# Reading a nanobody interface on a phage virion morphogenesis protein

The starting design is a 116-residue nanobody (VHH) set against a largely helical surface of a phage virion morphogenesis protein from an unclassified Psychrobacter. The target sequence may be just one domain of that protein. Nothing here comes from experiment: the structures and the effects on binding are all computational predictions.

Target: MSTAITWQGLADCRALFARLREQTDDLTPILDTIGHELTESTKERIADEKKTPEGTAWKPLTEKYARYKSRKSSGGLLVYTGMLLQSITYNVPTQRKVVVGATEEYAKYVQAERPFLGISNDDSNAIIKHIKRALRDAN

Starting design: QVQLVESGGGLVQPGGRLRLSCAASGFKPRILMVQWYRQSPGTERELVAAILIGSGATDYGDSVKGRFTISRDNAKTTVYLEMNSLKPEDTATYYCSAIDTAGQYWGRGTQVTVSS

Modelled complex:
Amino acid sequence: MSTAITWQGLADCRALFARLREQTDDLTPILDTIGHELTESTKERIADEKKTPEGTAWKPLTEKYARYKSRKSSGGLLVYTGMLLQSITYNVPTQRKVVVGATEEYAKYVQAERPFLGISNDDSNAIIKHIKRALRDAN
Amino acid sequence: QVQLVESGGGLVQPGGRLRLSCAASGFKPRILMVQWYRQSPGTERELVAAILIGSGATDYGDSVKGRFTISRDNAKTTVYLEMNSLKPEDTATYYCSAIDTAGQYWGRGTQVTVSS
Repeated sequence: MSTAITWQGLADCRALFARLREQTDDLTPILDTIGHELTESTKERIADEKKTPEGTAWKPLTEKYARYKSRKSSGGLLVYTGMLLQSITYNVPTQRKVVVGATEEYAKYVQAERPFLGISNDDSNAIIKHIKRALRDAN
Repeated sequence: QVQLVESGGGLVQPGGRLRLSCAASGFKPRILMVQWYRQSPGTERELVAAILIGSGATDYGDSVKGRFTISRDNAKTTVYLEMNSLKPEDTATYYCSAIDTAGQYWGRGTQVTVSS
């Protein structure tokens, strides 16, 4: 089981996507680009340990929870972080959807404590730039 | 091209010290995490230490806590493993591993031998 979020371009950038669909039959390349972008930003968010996707600062783990988690895993909290980073992936199930998630089962517990999955304002701006570039190249 | 080059291994007596280096190049935009692993013949690879390059947060395997210290230089291109109070059971090939947004990469390893 994985923990995931879905980006549906029509909701966020409907007019831009409609224009792109008028100019190409296959949106897979742009959706793959979006998937890579979101995967990269998610990994950076995990590694920086600073903020949720919405910009709210991560709360420190409680001392008791951090010690408990470390004792239940060999190698401490950064073993989890390394495994989590490597498990972040995306897929493009339809011509309108990108799913980004983690394949590790414990990711749902990390997400509850320190949200890392989500679409930030910076993510949205990067996606819009990619779509605009695709529109220019199609002309 | 991504490259990781380990150095600093060698032969040392029990109670001695060594400093391993992992020099990283070809990562763009940047490295997110560096890990040191070790492996003795006939055993599974063991995580020794890890550092998140951006924040500087570190963690250690239980067998090396208090004896080993992982750190990074100011340019964040070289990661060090300071090994103190070395024991015969620390004898292993030590590997540097780095993670960026694209994946995980491995160095070739450097041998550390602790014996009298």

Numbering runs sequentially along each chain, without an antibody scheme. In CDR1, binder L32 rests on target K43 and A47, and binder M33 on target L78, T81 and G82. CDR2 brings A50, L52 and D59 against target L78, with D59 also hydrogen bonding to the backbone of target L77 and L78. Framework L47 meets target V79. In CDR3, I99 lies on target G82, L85 and Q86, T101 sits by target E40, K43 and E44, and Q104 hydrogen bonds to target Q86.

All substitutions are in the binder. Each design is built on, and compared with, the baseline: the best design so far.

## Design 1: R30E, M33F, I51V and D59G

What is the binding consequence of R30E, M33F, I51V and D59G together?

Result: Greatly reduced binding is predicted.

No reliable bound arrangement emerges. Binder R30 has no lasting target contact in the baseline and I51 only grazes target L78, whereas M33 and D59 both pack against it. A rigid ring at 33 may fit poorly, and glycine at 59 has no side chain for hydrogen bonding, but neither effect is isolated.

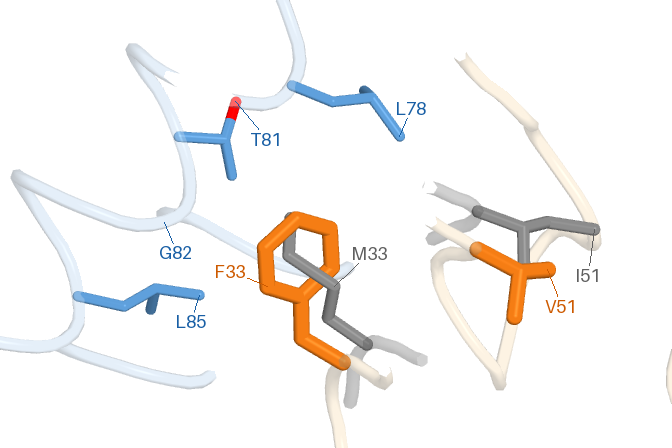
M33F and I51V near target L78, T81, G82 and L85, with old side chains in gray, new ones in orange and target residues in blue, as in every close-up. In every panel, a dashed line is a polar contact in that particular model; the text follows the consensus of the predictions, so the two can differ.

## Design 2: R30L, L32F, L52N and I99F

Weaker or stronger: the binder with R30L, L32F, L52N and I99F?

Result: Much weaker, by prediction.

The binder has no dependable placement. Besides removing the charge at 30, the set enlarges the side chains facing target K43 and A47 (position 32) and target G82 and L85 (position 99), and puts a polar amide against target L78 (position 52). No single substitution can be blamed.

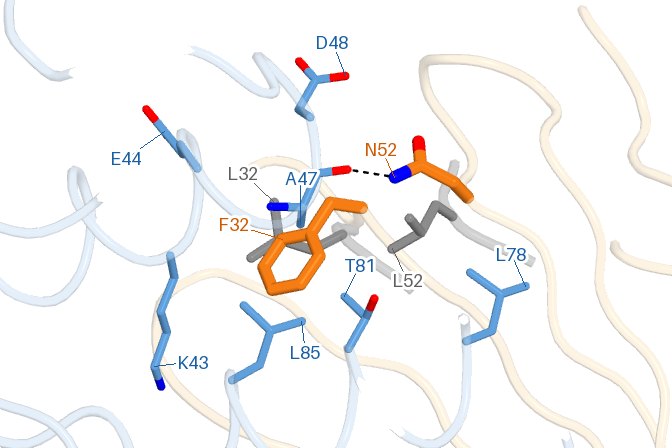
L32F and L52N with target K43, E44, A47, D48, L78, T81 and L85.

## Design 3: L32F

How does L32F alone affect affinity for the target?

Result: Predicted affinity increases, and this becomes the baseline.

Binder L32 touches target K43 and A47; F32 keeps these and reaches E40, E44 and L85. The broad ring probably covers the nonpolar stems of the charged side chains more fully. In CDR3, D100 gains a backbone hydrogen bond to target K43, and T101 now meets target H36 and T39. A helpful substitution can thus hide within a losing set such as design 2.

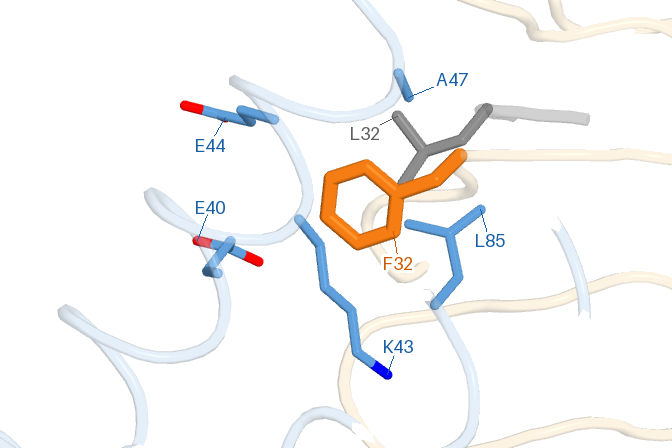
L32F with target E40, K43, E44, A47 and L85.

## Design 4: Q104S

Can I make Q104S without worrying about losing binding?

Result: Yes, binding is expected to improve. Q104S joins the baseline.

In CDR3, the shorter serine still touches target Q86, as glutamine does, while binder F32 loses its contact with target E40. These contacts do not explain the gain.

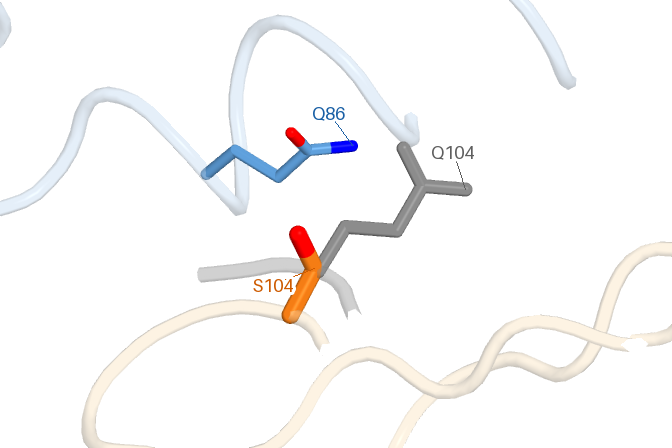
Q104S beside target Q86.

## Design 5: F32V

Does F32V bring about stronger binding than the baseline's?

Result: No, modelled binding weakens sharply.

Binder F32 covers target K43, E44 and A47, but with valine no convincing complex forms. This short, branched side chain is hydrophobic too, so what is missing is probably reach and surface area.

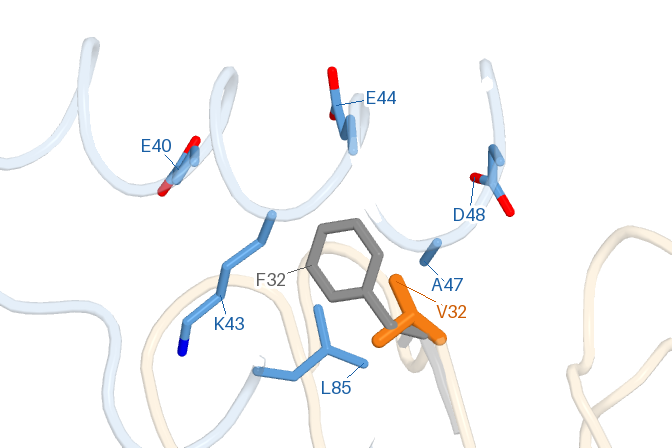
F32V with target E40, K43, E44, A47, D48 and L85.

## Design 6: R30K

What does R30K mean for binding?

Result: Predicted binding is essentially unaltered, and R30 stays.

In the present baseline, CDR1's R30 forms salt bridges with target E44 and D48. Lysine keeps them, though it no longer packs against E44, and binder M33 gains contact with target L85. Either positive side chain seems to suit this acidic patch.

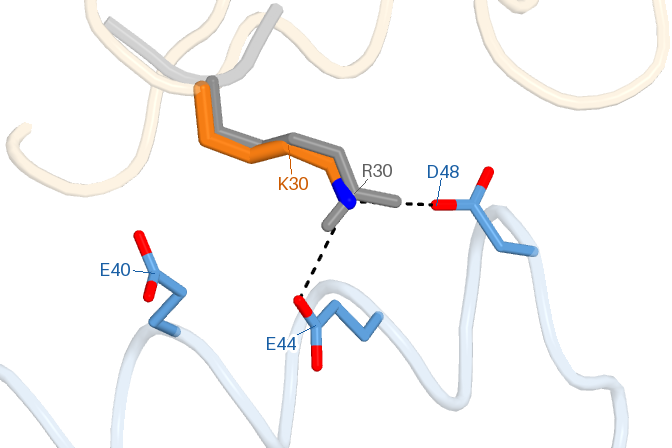
R30K with target E40, E44 and D48.

## Design 7: F32L

Weaker or stronger: the binder with F32L?

Result: Much weaker in the prediction.

Back as leucine, binder position 32 holds target K43 and A47 but lets go of E44. Binder T101 also loses its contact with target H36 and its hydrogen bond to target E40. Mirroring design 3, this suggests that the ring helps seat CDR3 as well.

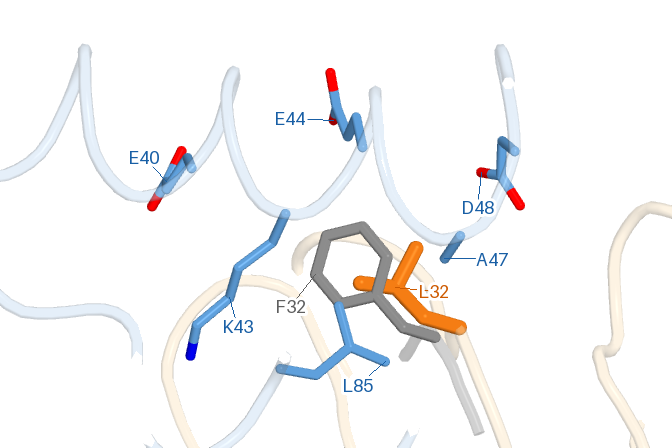
F32L with target E40, K43, E44, A47, D48 and L85.

## Design 8: L52N, G54L, D59N and T101E

How do L52N, G54L, D59N and T101E together affect affinity?

Result: Predicted affinity decreases steeply.

The model finds no trustworthy binding position. In the baseline, binder L52 and D59 pack against target L78, G54 skims target D48, and T101 hydrogen bonds to target E40. Glutamate at 101 could repel E40, and asparagine at 52 could cover L78 poorly, but the causes cannot be separated.

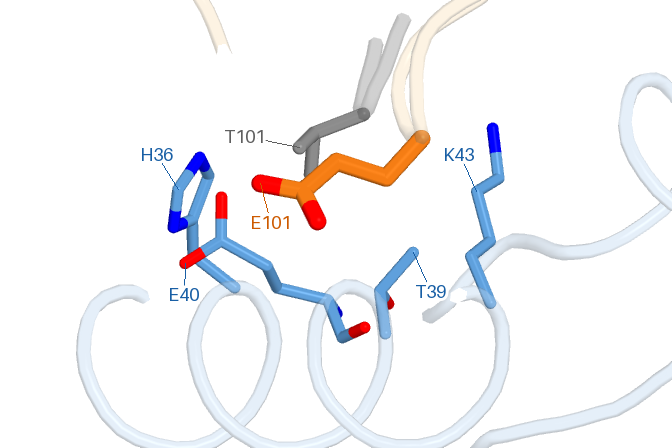
T101E, laid onto the earlier design's pose, with target H36, T39, E40 and K43.

## Design 9: I99Y

Can I make I99Y without risking binding?

Result: No, binding is predicted to drop severely.

Binder I99 nestles against target G82, L85 and Q86; with tyrosine, the complex has no well-supported arrangement. Glycine lets a partner come close to a helix, and a long ring tipped with a hydroxyl probably cannot fit that close approach.

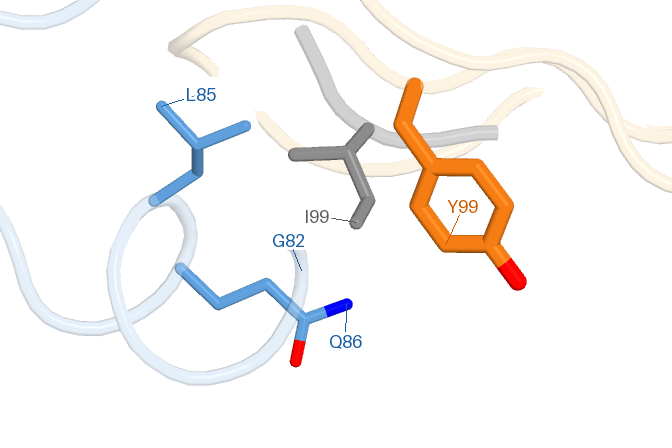
I99Y with target G82, L85 and Q86.

## Design 10: I99L

Does I99L give stronger binding than the baseline?

Result: No, computed binding weakens greatly.

Binder L99 keeps target L85 and Q86 but loses G82. Leucine matches isoleucine in size while branching farther from the backbone, so shape appears to matter here as well as hydrophobicity.

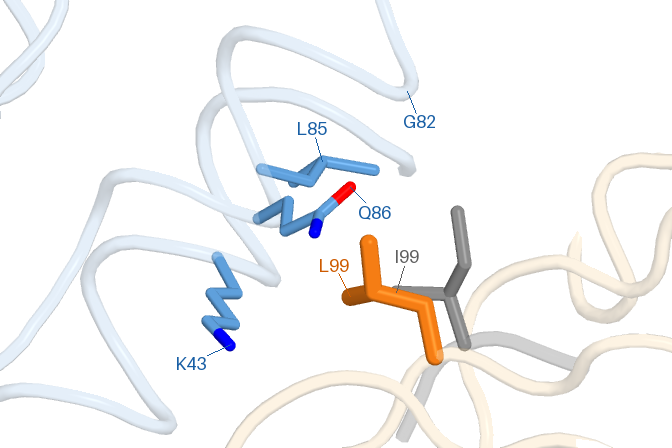
I99L with target K43, G82, L85 and Q86.

## Design 11: S104R

What is the binding consequence of S104R?

Result: Binding is predicted to stay about the same, and S104 remains.

Arginine adds a hydrogen bond to target Q86, which serine merely touches. Meanwhile, binder R30 stops packing on target E44, and binder T101 loses its hydrogen bond to target E40. These changes may cancel, or an exposed hydrogen bond may simply be worth little.

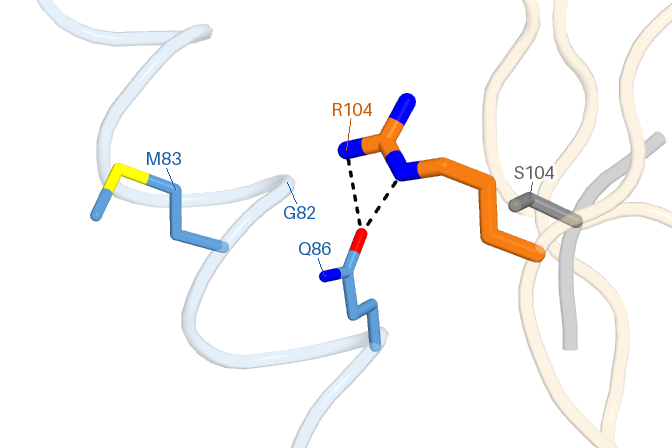
S104R with target G82, M83 and Q86.

## Design 12: T58L, D100G, T101V and G103I

Weaker or stronger: the binder with T58L, D100G, T101V and G103I?

Result: Stronger, as modelled. All four enter the baseline.

Binder V101 covers target H36, T39 and E40 as threonine does, without the side-chain hydrogen bond to E40. Positions 100 and 101 keep their backbone hydrogen bonds to target K43. Binder position 58 still only brushes target L78, and 103 loses its faint contact with target K43. Elsewhere, binder R30 gains a salt bridge to target E40, and S104 leaves target Q86. Removing the charge of D100 near an acidic helix may help, but the credit belongs to the set.

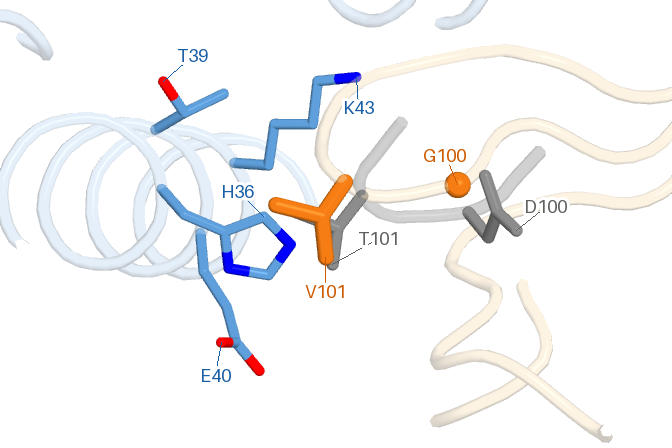
T101V and D100G with target H36, T39, E40 and K43.

## Design 13: G54F

What effect does G54F have on affinity?

Result: There is no discernible effect on predicted affinity, so G54 stays.

In CDR2, the ring packs against target D48, which glycine hardly reaches, while binder R30 loses its salt bridge to target E40. Covering a charged residue with a nonpolar ring probably offers little.

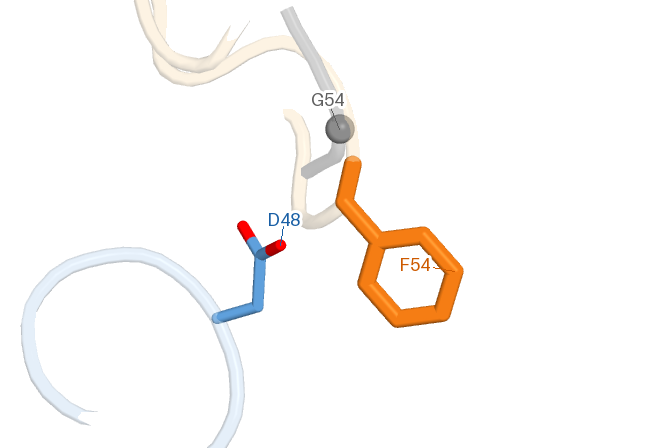
G54F beside target D48.

## Design 14: L52E

Can I make L52E without worrying about binding?

Result: Yes, predicted binding holds steady, though the baseline keeps L52.

Like leucine, binder E52 lies against target A47 and L78, and it adds a salt bridge to target K50. That pairing may just repay the cost of bringing a charge near a nonpolar surface.

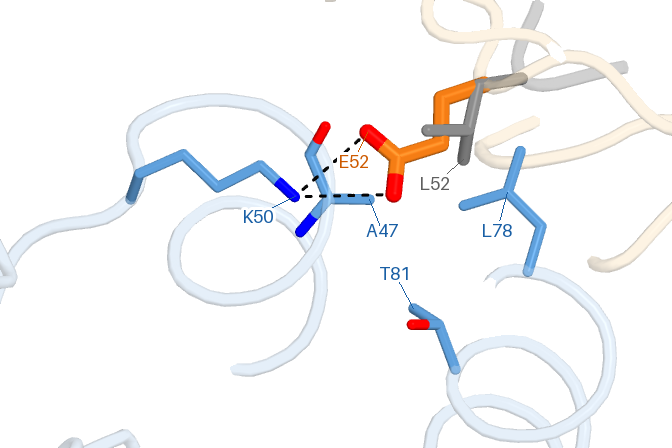
L52E with target A47, K50, L78 and T81.

## Design 15: R30S, M33N, L52W and L58K

Do R30S, M33N, L52W and L58K bring about stronger binding than the baseline's?

Result: No, predicted binding weakens drastically.

No credible docked arrangement remains. Serine cannot make binder R30's salt bridges to target E40, E44 and D48. Around target L78, position 33 turns polar, 52 grows bulky and the marginal 58 gains a charge. Any of these may contribute.

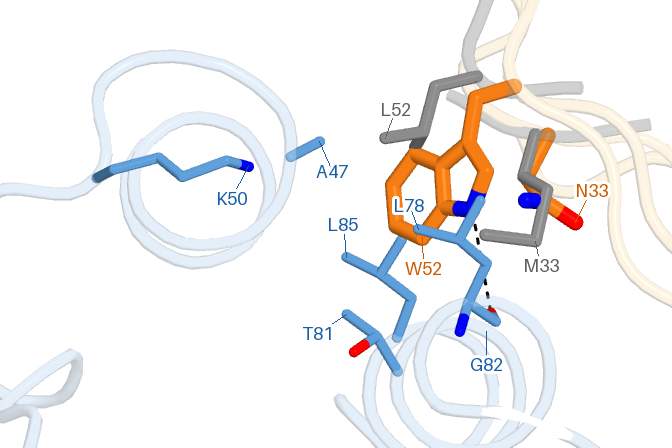
L52W and M33N with target A47, K50, L78, T81, G82 and L85.

## Design 16: L52F

What does L52F do to binding?

Result: Reduced binding is predicted.

Binder F52 keeps target A47 and L78 and extends to T81. However, binder M33 loses T81, and binder D59 loses its hydrogen bond to the backbone of target L77. The ring seems to crowd its neighbors, which the slimmer leucine and glutamate avoid.

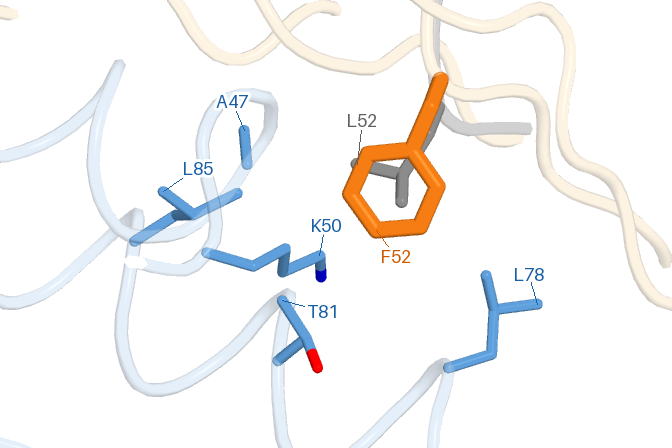
L52F with target A47, K50, L78, T81 and L85.

## Design 17: V101F

Weaker or stronger: the binder with V101F?

Result: Far weaker, according to the model.

Binder V101 fits against target H36, T39 and E40, with its backbone bonded to target K43. With phenylalanine, the binder's placement becomes uncertain. Threonine and valine are both compact, so the ring is probably too large for this spot.

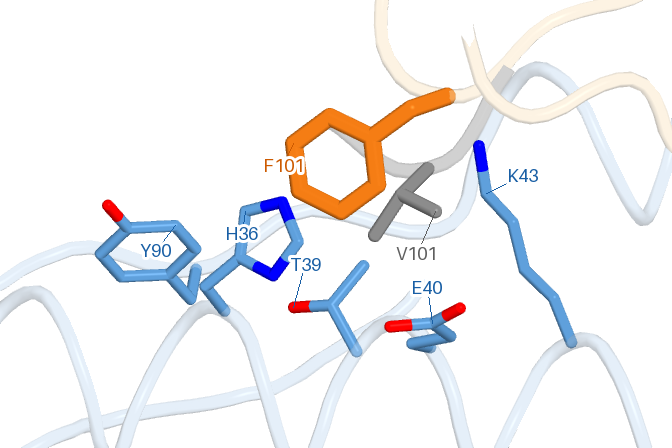
V101F with target H36, T39, E40, K43 and Y90.

## Design 18: I99A

How does I99A affect affinity?

Result: Predicted affinity decreases.

Binder A99 makes no lasting target contact, giving up G82, L85 and Q86. The loss is milder than with leucine or tyrosine, suggesting that a gap here costs less than an ill-fitting side chain.

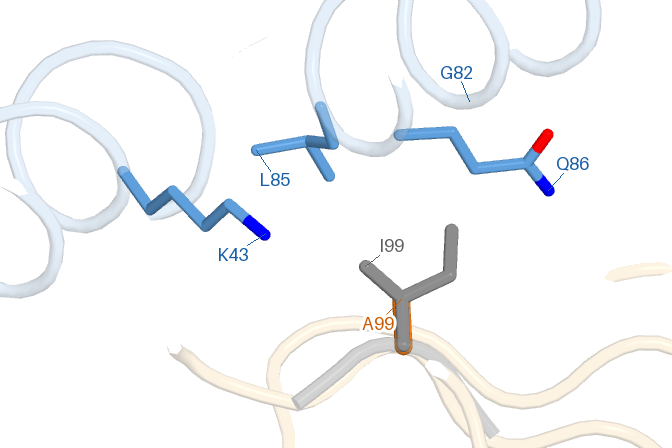
I99A with target K43, G82, L85 and Q86.

## The best design

Design 12 is best overall, carrying L32F, T58L, D100G, T101V, G103I and Q104S. Its predicted binding is far better than the starting design's, and its interface is modelled with confidence.

Final design: QVQLVESGGGLVQPGGRLRLSCAASGFKPRIFMVQWYRQSPGTERELVAAILIGSGALDYGDSVKGRFTISRDNAKTTVYLEMNSLKPEDTATYYCSAIGVAISYWGRGTQVTVSS

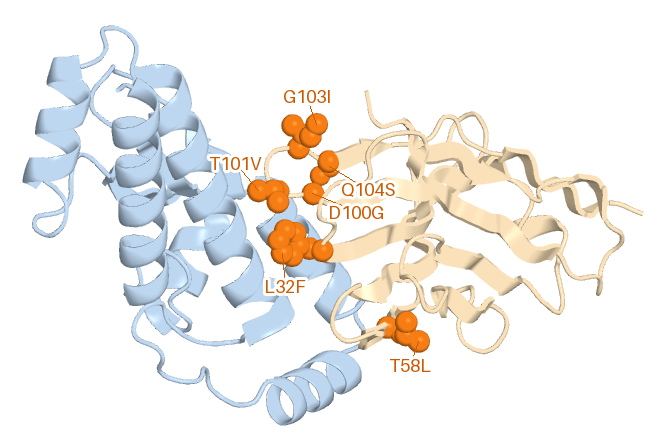
The whole final complex, with the target in pale blue, the binder in pale orange and side chains that differ from the start as orange spheres.

## What this target wants from a binder

The predictions favor a close fit at binder positions 32, 99 and 101. Position 32 wants phenylalanine across target K43, E44 and A47. Position 99 wants isoleucine against target G82, L85 and Q86. Position 101 does well with a compact valine or threonine by target H36, T39 and E40, with the backbone of 100 and 101 bonded to target K43.

Arginine or lysine at binder position 30 suits target E44 and D48, and leucine or glutamate at 52 suits target A47 and L78. Binder M33, A50 and D59 also surround target L78, while binder L47 meets target V79 and binder Q35 hydrogen bonds to target Q86, though none of these is tested alone.

The predictions argue against smaller aliphatic side chains at 32, leucine or alanine at 99, and aromatic rings at 52, 99 or 101. Added contacts at 54 and 104 bring no predicted gain.